Q: What is the target?

A: An SMI1/KNR4 family protein from Roseovarius indicus, possibly a single domain of it. The site is mostly helical, with neighbouring loops. Structures and binding outcomes here are all computed, and none has experimental support.

Q: The target sequence is: MTLSRKQLKRVFLDPDAFNNDSLLAIESLLGRRLNDETIEFLRDFNGSEAEFEYSFDLEPGTASSLCRFYSVQDIMKHFDFEVSVAGHTLPIADDGCGNFVYVNPDEGFAVYFQDNDEPRPDLKLAETIGGFLAKLECREYEIPEEILKAAKVTINPDAEKNTSEWRARWRKKLH

The starting binder, a nanobody, is: EVQLVESGGGLVQAGGSLRLSCVASGINLDLSRIAWYRQPPGNERDWVATIHGDDENFADSVKGRFTVSRDNAKNTLYLQMNSLEPEDTATYYCWDLQNMIWGQGTLVTVSS

Predicted starting complex, target first:
């Protein structure tokens, strides 16, 4: 299932404070000004973490996932290790396998995936951060129906039926 | 305690040059990521340059006119400003990105 931006803000919790100094730090690392959409993304999500993995498709038949967005400190660490690769791009997440999601200010703030294990061009995931967020799906974990109903009063019953296999696996994992 | 102190500002004619200093205490500038910012009168702070080790980046508006250098023995960063224009009039700040510490600033006025 996919989530709206309002719903994502309710599942990606505890973003770090983001003030003008945070913005200036990011822009000085990039050597680029950020657009309003990217600033709002950082304000809403930097350092936030979800209980569940959220997946996004790469190429047909392959996907990656994330459960956390980078904080300002995570971005600084990335620049310390990836200077030659990420000079003017903003990393926003990784998949826990050494691969990164980033925003490219020089490519219209489009969102890309860098697969460090593949010698190929980075894959464009979306034309905007909003477009990328709209593609995030809850795939890896089944939520107990009671929690899901309490969190989402207007949930489509057919979508819940389609996740029943994943709910069984999640219940096992909890016990 | 981390402190940054800028100096070297003043009044200069268009086409002239100034060298600003940023003296640090409580951090090692050689290991730090430091930025220069400027704030024109009545405007927001504008990014000028970022320095980390041997890596330097400059805003497009100052490339080719501004350079940076370091004296590690004095823990001092320098901003050399050449071919100054009235648009370069601002208070100039150095900033430690790791600790988010600003200096007090030094005023540069470029007259036409």
């Amino acid at each position: 299932m996919t989530l709206s931006r309002k719903q994502l803000k309710r599942v990606f919790l505890d973003p770090d404070a983001f003030n003008n100094d945070s913005l200036l730090a990011i822009e000085s690392l990039l050597g680029r000004r950020l657009n309003d959409e990217t600033i709002e993304f950082l304000r809403d999500f930097n350092g936030s973490e979800a209980e569940f993995e959220y997946s996004f498709d790469l190429e047909p038949g392959t996907a990656s996932s994330l459960c956390r967005f980078y904080s300002v400190q995570d971005i600084m660490k990335h620049f310390d290790f990836e200077v030659s690769v990420a000079g003017h791009t903003l990393p926003i997440a990784d998949d826990g396998c050494g691969n990164f999601v980033y925003v490219n200010p020089d490519e219209g703030f489009a969102v890309y995936f860098q697969d460090n294990d593949e010698p190929r061009p980075d894959l464009k995931l979306a034309e905007t951060i909003g477009g990328f967020l709209a593609k995030l799906e809850c795939r890896e974990y089944e939520i107990p129906e009671e929690i899901l109903k309490a969190a989402k009063v207007t949930i489509n019953p057919d979508a819940e039926k389609n996740t029943s296999e994943w709910r069984a696996r999640w219940r096992k994992k909890l016990h | 305690e981390v402190q940054l102190v800028e100096s070297g500002g003043g009044l200069v004619q268009a086409g002239g040059s100034l060298r600003l200093s940023c003296v640090a205490s409580g951090i090692n500038l050689d290991l730090s990521r430091i930025a220069w910012y400027r704030q024109p009168p009545g405007n927001e702070r504008d990014w000028v340059a970022t320095i980390h080790g041997d890596d330097e980046n400059f805003a497009d508006s100052v490339k080719g006119r501004f350079t940076v250098s370091r004296d590690n023995a004095k823990n001092t960063l320098y901003l050399q400003m050449n071919s100054l224009e009235p648009e370069d009039t601002a208070t100039y700040y150095c900033w430690d990105l790791q600790n988010m510490i600003w200096g007090q600033g030094t005023l540069v006025t470029v007259s036409s």

Numbering each chain sequentially, where do they meet?

A: Binder Y37, W47, T50, W95, L97, M100 and W102 lie along the target stretch from D21 to G31. Binder R33 forms a salt bridge with target D80, and binder D46 forms one with target R33. Each mutant is compared with the baseline, the best design so far.

Q: In binder CDR3, W95 packs against target D21, L24 and A25, and L97 against target L29. Does W95F+L97D strengthen the predicted hold?

A: No, predicted binding gets far weaker, with no reliable pose. A smaller ring and a charge beside nonpolar surface could both contribute.

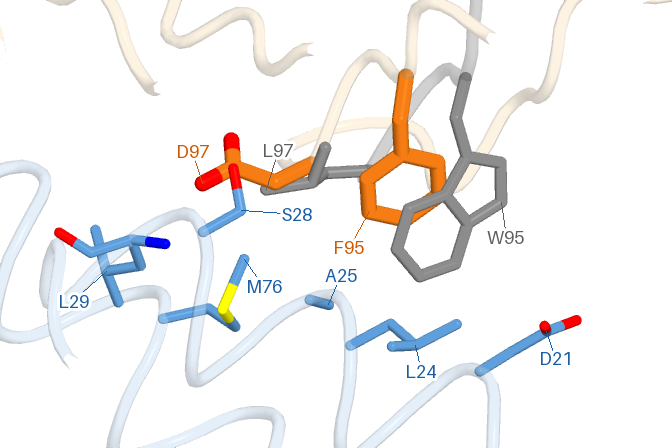
W95F+L97D near target D21, L24, A25 and L29, with old side chains gray, new ones orange and target residues blue. In every panel, a dashed line is a polar contact in that particular model; the text follows the consensus of the predictions, so the two can differ.

Q: At those same contacts, does W95M+L97P make a better binder?

A: No, a far worse one is predicted, and its placement is uncertain. Methionine lacks tryptophan's broad face, and proline may distort the loop.

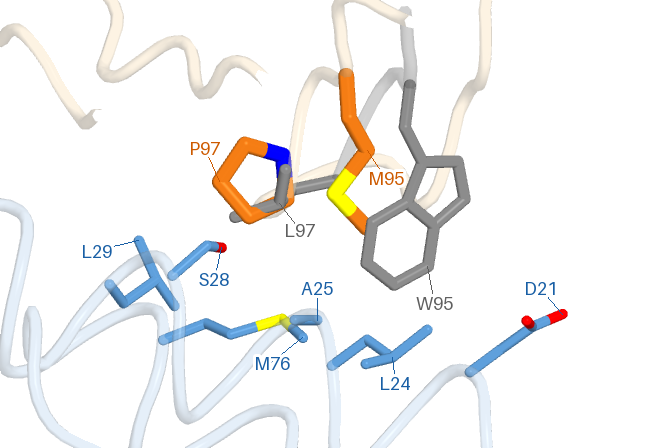
W95M+L97P near target L24, A25 and L29.

Q: Binder L29 in CDR1 and E56 in CDR2 make no steady target contact. Tell me what L29V+E56L does to predicted affinity.

A: It lowers predicted affinity and leaves the pose unsettled. The contacts don't explain why.

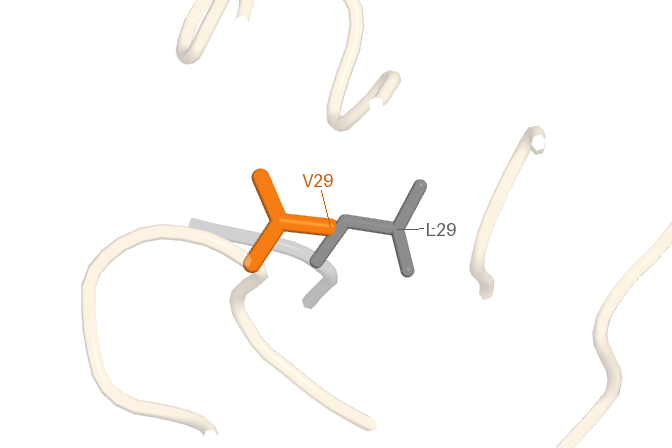
Binder L29V, with no target residue close enough to draw.

Q: Binder L31 in CDR1 and N57 in CDR2 also lack steady contacts. How does L31E+N57K change computed affinity?

A: It probably raises it, by prediction, and this becomes the baseline. K57 hydrogen-bonds to the backbone of target L29 and G87, while E31 stays out of contact and binder D46 loses its salt bridge. Lysine's reach toward backbone carbonyls plausibly helps, though neither edit is tested alone.

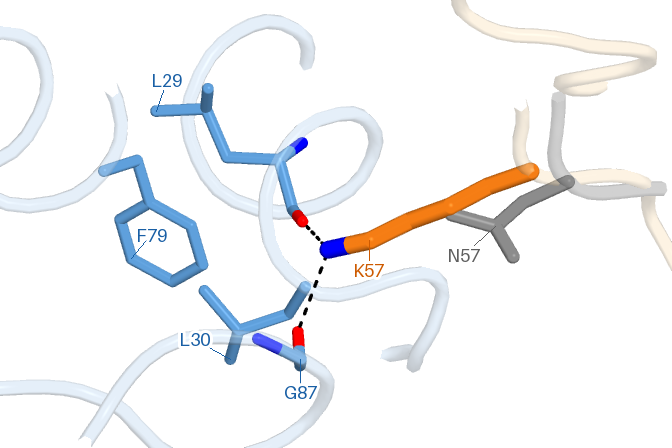
N57K near target L29, L30, F79 and G87.

Q: Binder W95 and M100, both in CDR3, share target D21 and A25. Is W95N+M100R predicted to bind less well than the baseline?

A: Yes, far weaker binding is predicted, without a dependable pose. Two polar replacements probably strip the helix of its nonpolar cover.

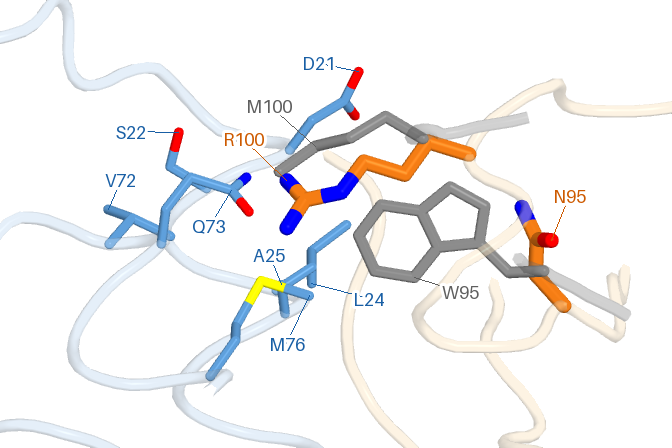
W95N+M100R near target D21, L24 and A25.

Q: Binder R33 in CDR1 touches target L29 and pairs with D80, while binder L97 now touches target A25 and L29. Does R33I+L97F strengthen the modelled hold?

A: No, predicted binding gets far weaker, and no convincing pose emerges. Isoleucine cannot pair with aspartate, and phenylalanine may crowd the helix.

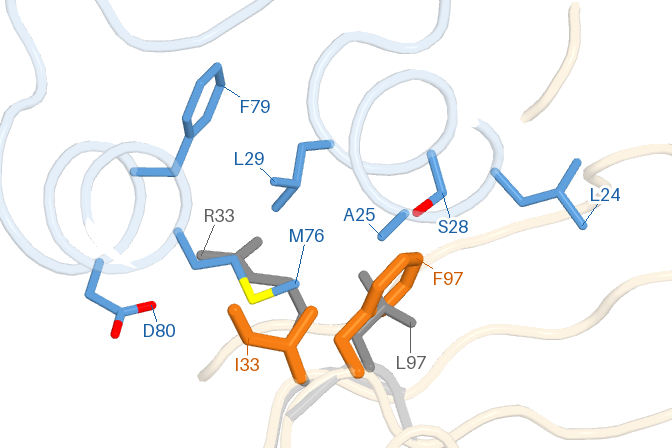
R33I+L97F laid onto the earlier pose, near target A25, L29 and D80.

Q: In CDR2, binder H52 contacts and hydrogen-bonds to target D80, and K57 bonds to target backbone. Does H52A+K57Q make a better binder?

A: No, a far worse one in the prediction, with no trustworthy placement. Alanine cannot keep that hydrogen bond, and glutamine lacks lysine's charge and some of its reach; either may matter.

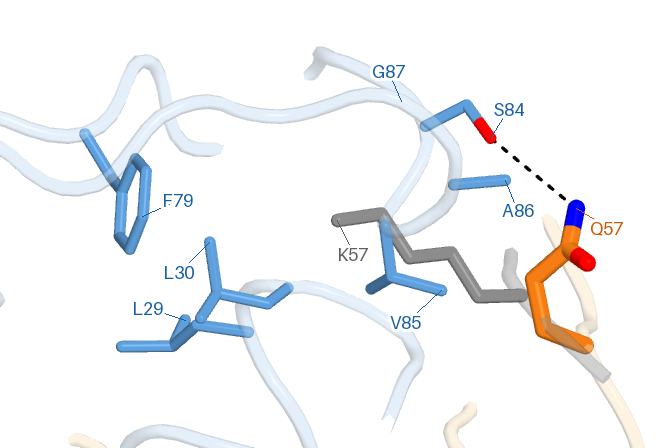
K57Q near target L29, L30 and G87.

Q: Binder T50 in CDR2 hydrogen-bonds to the backbone of target S28, and L97 rests on target A25 and L29. Tell me what T50S+L97I does to modelled affinity.

A: It lowers predicted affinity. S50 keeps the bond, but I97 touches only target A25. The lost leucine contact or threonine's missing methyl could be responsible.

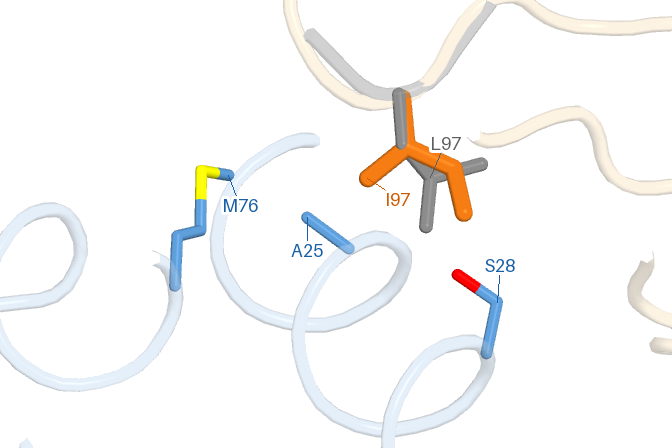
L97I near target A25, S28 and M76, with the old binder laid onto the new pose.

Q: From the same pair, how does T50V+L97E change predicted affinity?

A: It probably lowers it greatly, and the prediction settles on no pose. Valine lacks the hydrogen-bonding hydroxyl, and glutamate likely suits the nonpolar patch poorly.

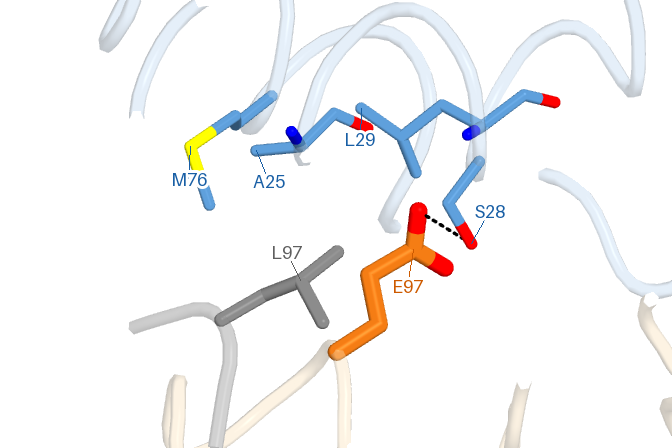
L97E near target A25, S28 and L29.

Q: Return to binder H52, on target D80, and K57, on the backbone of target L29 and G87. Is H52L+K57S expected to bind less well?

A: Yes, weaker binding is predicted. The pose shifts, putting L52 on target V83 and S57 on V85, and binder R33 loses its salt bridge. The new contacts apparently don't replace the polar anchors.

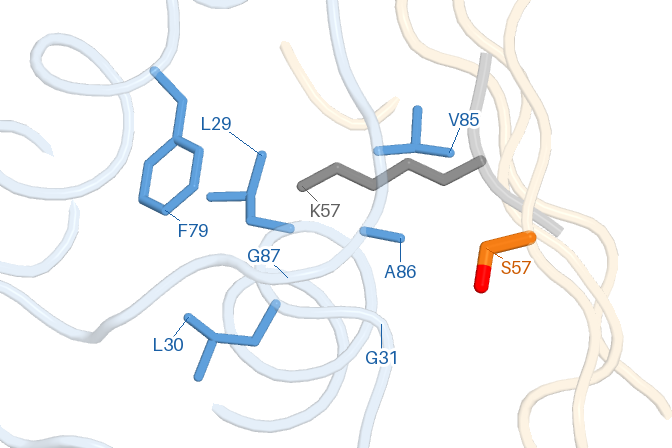
K57S near target L29, V85 and G87.

Q: Binder W95 covers target D21, L24 and A25, and L97 covers A25 and L29. Does W95I+L97D strengthen the computed hold?

A: No, predicted binding gets far weaker, with no credible pose. Lost aromatic surface and a partly buried charge are both plausible causes.

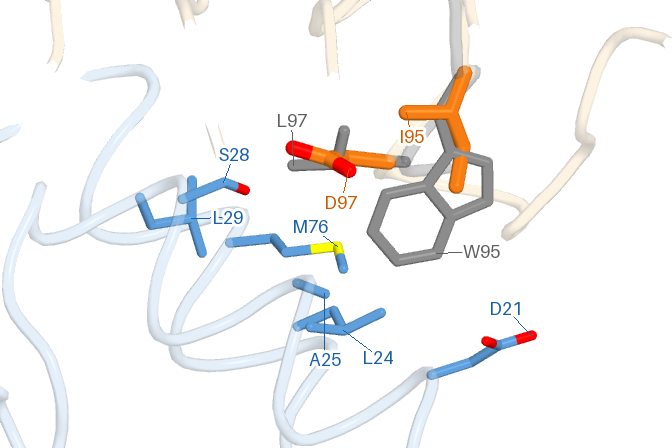
W95I+L97D laid onto the earlier pose, near target L24, A25 and L29.

Q: Binder R33 meets target L29 and D80, while Q98 in CDR3 only grazes target Q73 and M76. Does R33H+Q98T make a better binder?

A: Yes, it is predicted to, and it becomes the baseline. H33 packs against target L29 and F79 and hydrogen-bonds to D80 and the M76 backbone. T98's backbone bonds to target Q73, and binder T50 and K57 gain packing. The compact ring may combine packing and polar bonding well, though the two edits' effects can't be separated.

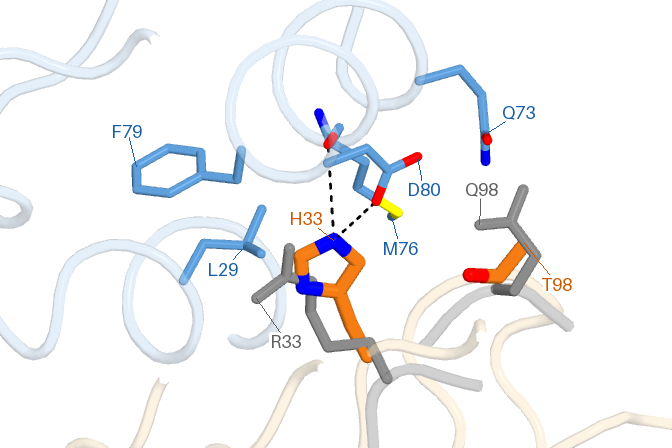
R33H+Q98T near target L29, Q73, M76, F79 and D80.

Q: Binder H33 holds those contacts, and L97 now touches target A25, L29 and M76. Tell me what H33S+L97D does to computed affinity.

A: It sharply lowers predicted affinity, leaving the pose in doubt. Serine is probably too short to replace the ring, and aspartate again faces nonpolar neighbours.

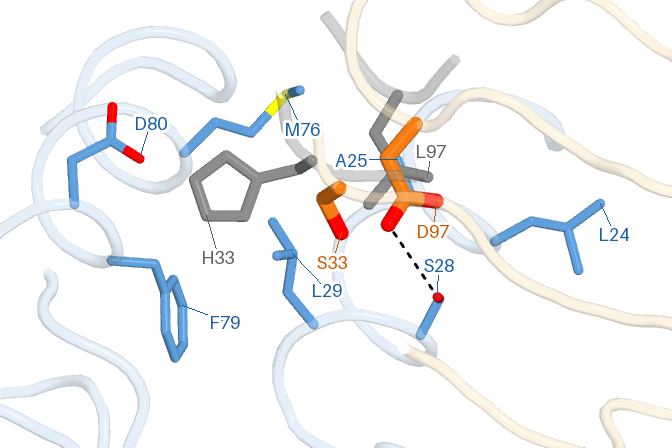
H33S+L97D near target A25, L29, F79 and D80.

Q: Binder D55 in CDR2 has no steady contact, and L97 has those three. How does D55R+L97V change modelled affinity?

A: It probably raises it, by prediction, giving a new baseline. Yet R55 makes no steady contact, V97 touches only target A25, and binder H52 loses its hydrogen bond to target D80. The contacts don't explain the gain, although positive charge might suit this acidic target.

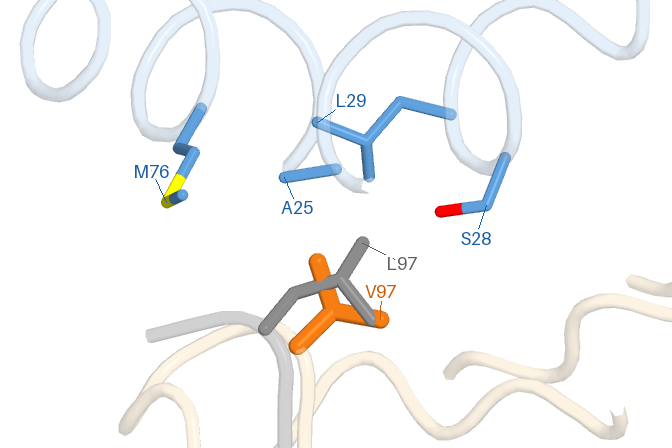
L97V near target A25, S28, L29 and M76.

Q: With binder R55 out of contact and V97 on target A25, is R55F+V97T predicted to bind less well?

A: Yes, far weaker binding is expected. F55 stays out of contact and T97 still touches target A25, but binder H52 and K57 lose packing against target D80 and H88, despite a new K57 bond to the target L30 backbone. Lost charge or a hydroxyl against nonpolar surface may be responsible.

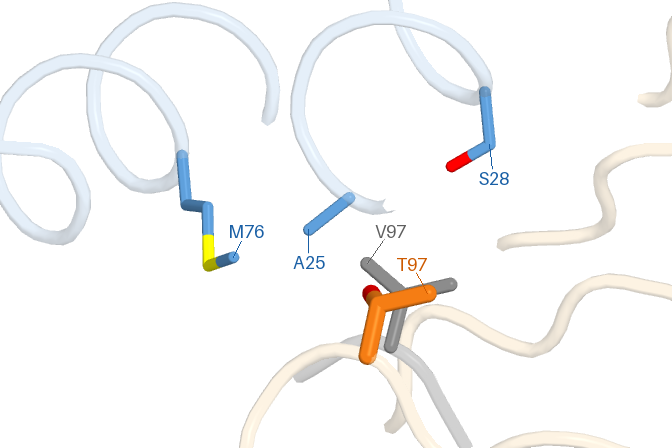
V97T near target A25, S28 and M76.

Q: Which design comes out best?

A: The one carrying L31E+R33H+D55R+N57K+L97V+Q98T. It is predicted to bind far better than the start, with a moderately confident interface: EVQLVESGGGLVQAGGSLRLSCVASGINLDESHIAWYRQPPGNERDWVATIHGDREKFADSVKGRFTVSRDNAKNTLYLQMNSLEPEDTATYYCWDVTNMIWGQGTLVTVSS

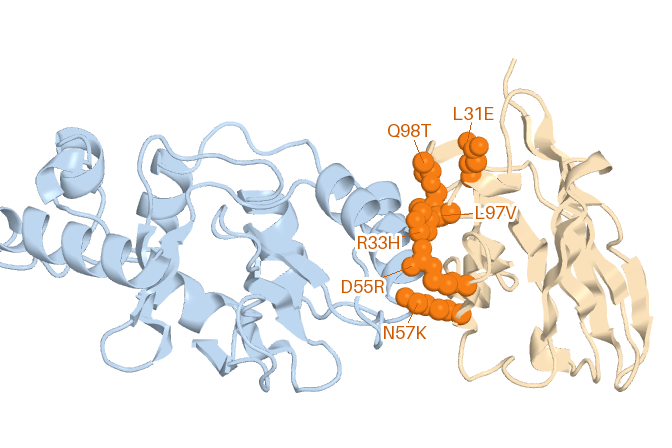
The final complex, with the target pale blue, the binder pale orange and changed side chains as orange spheres.

Q: What does this target want from a binder?

A: The predictions favor broad packing along the target helix from D21 to S28, supplied by binder W95, Y37, W47, M100 and W102, with a small nonpolar valine at 97 against target A25. Polar anchors surround this: the binder's T50 hydroxyl on the target S28 backbone, K57 reaching the backbone of target L29 and G87, and H33 bonding to target D80 while packing against L29 and F79. Binder H52 also rests on target D80.

The predictions disfavor replacing binder W95, putting acidic or polar residues at 97, and giving up the H52 and K57 pair. Because every mutant changes two residues, these preferences remain inferences.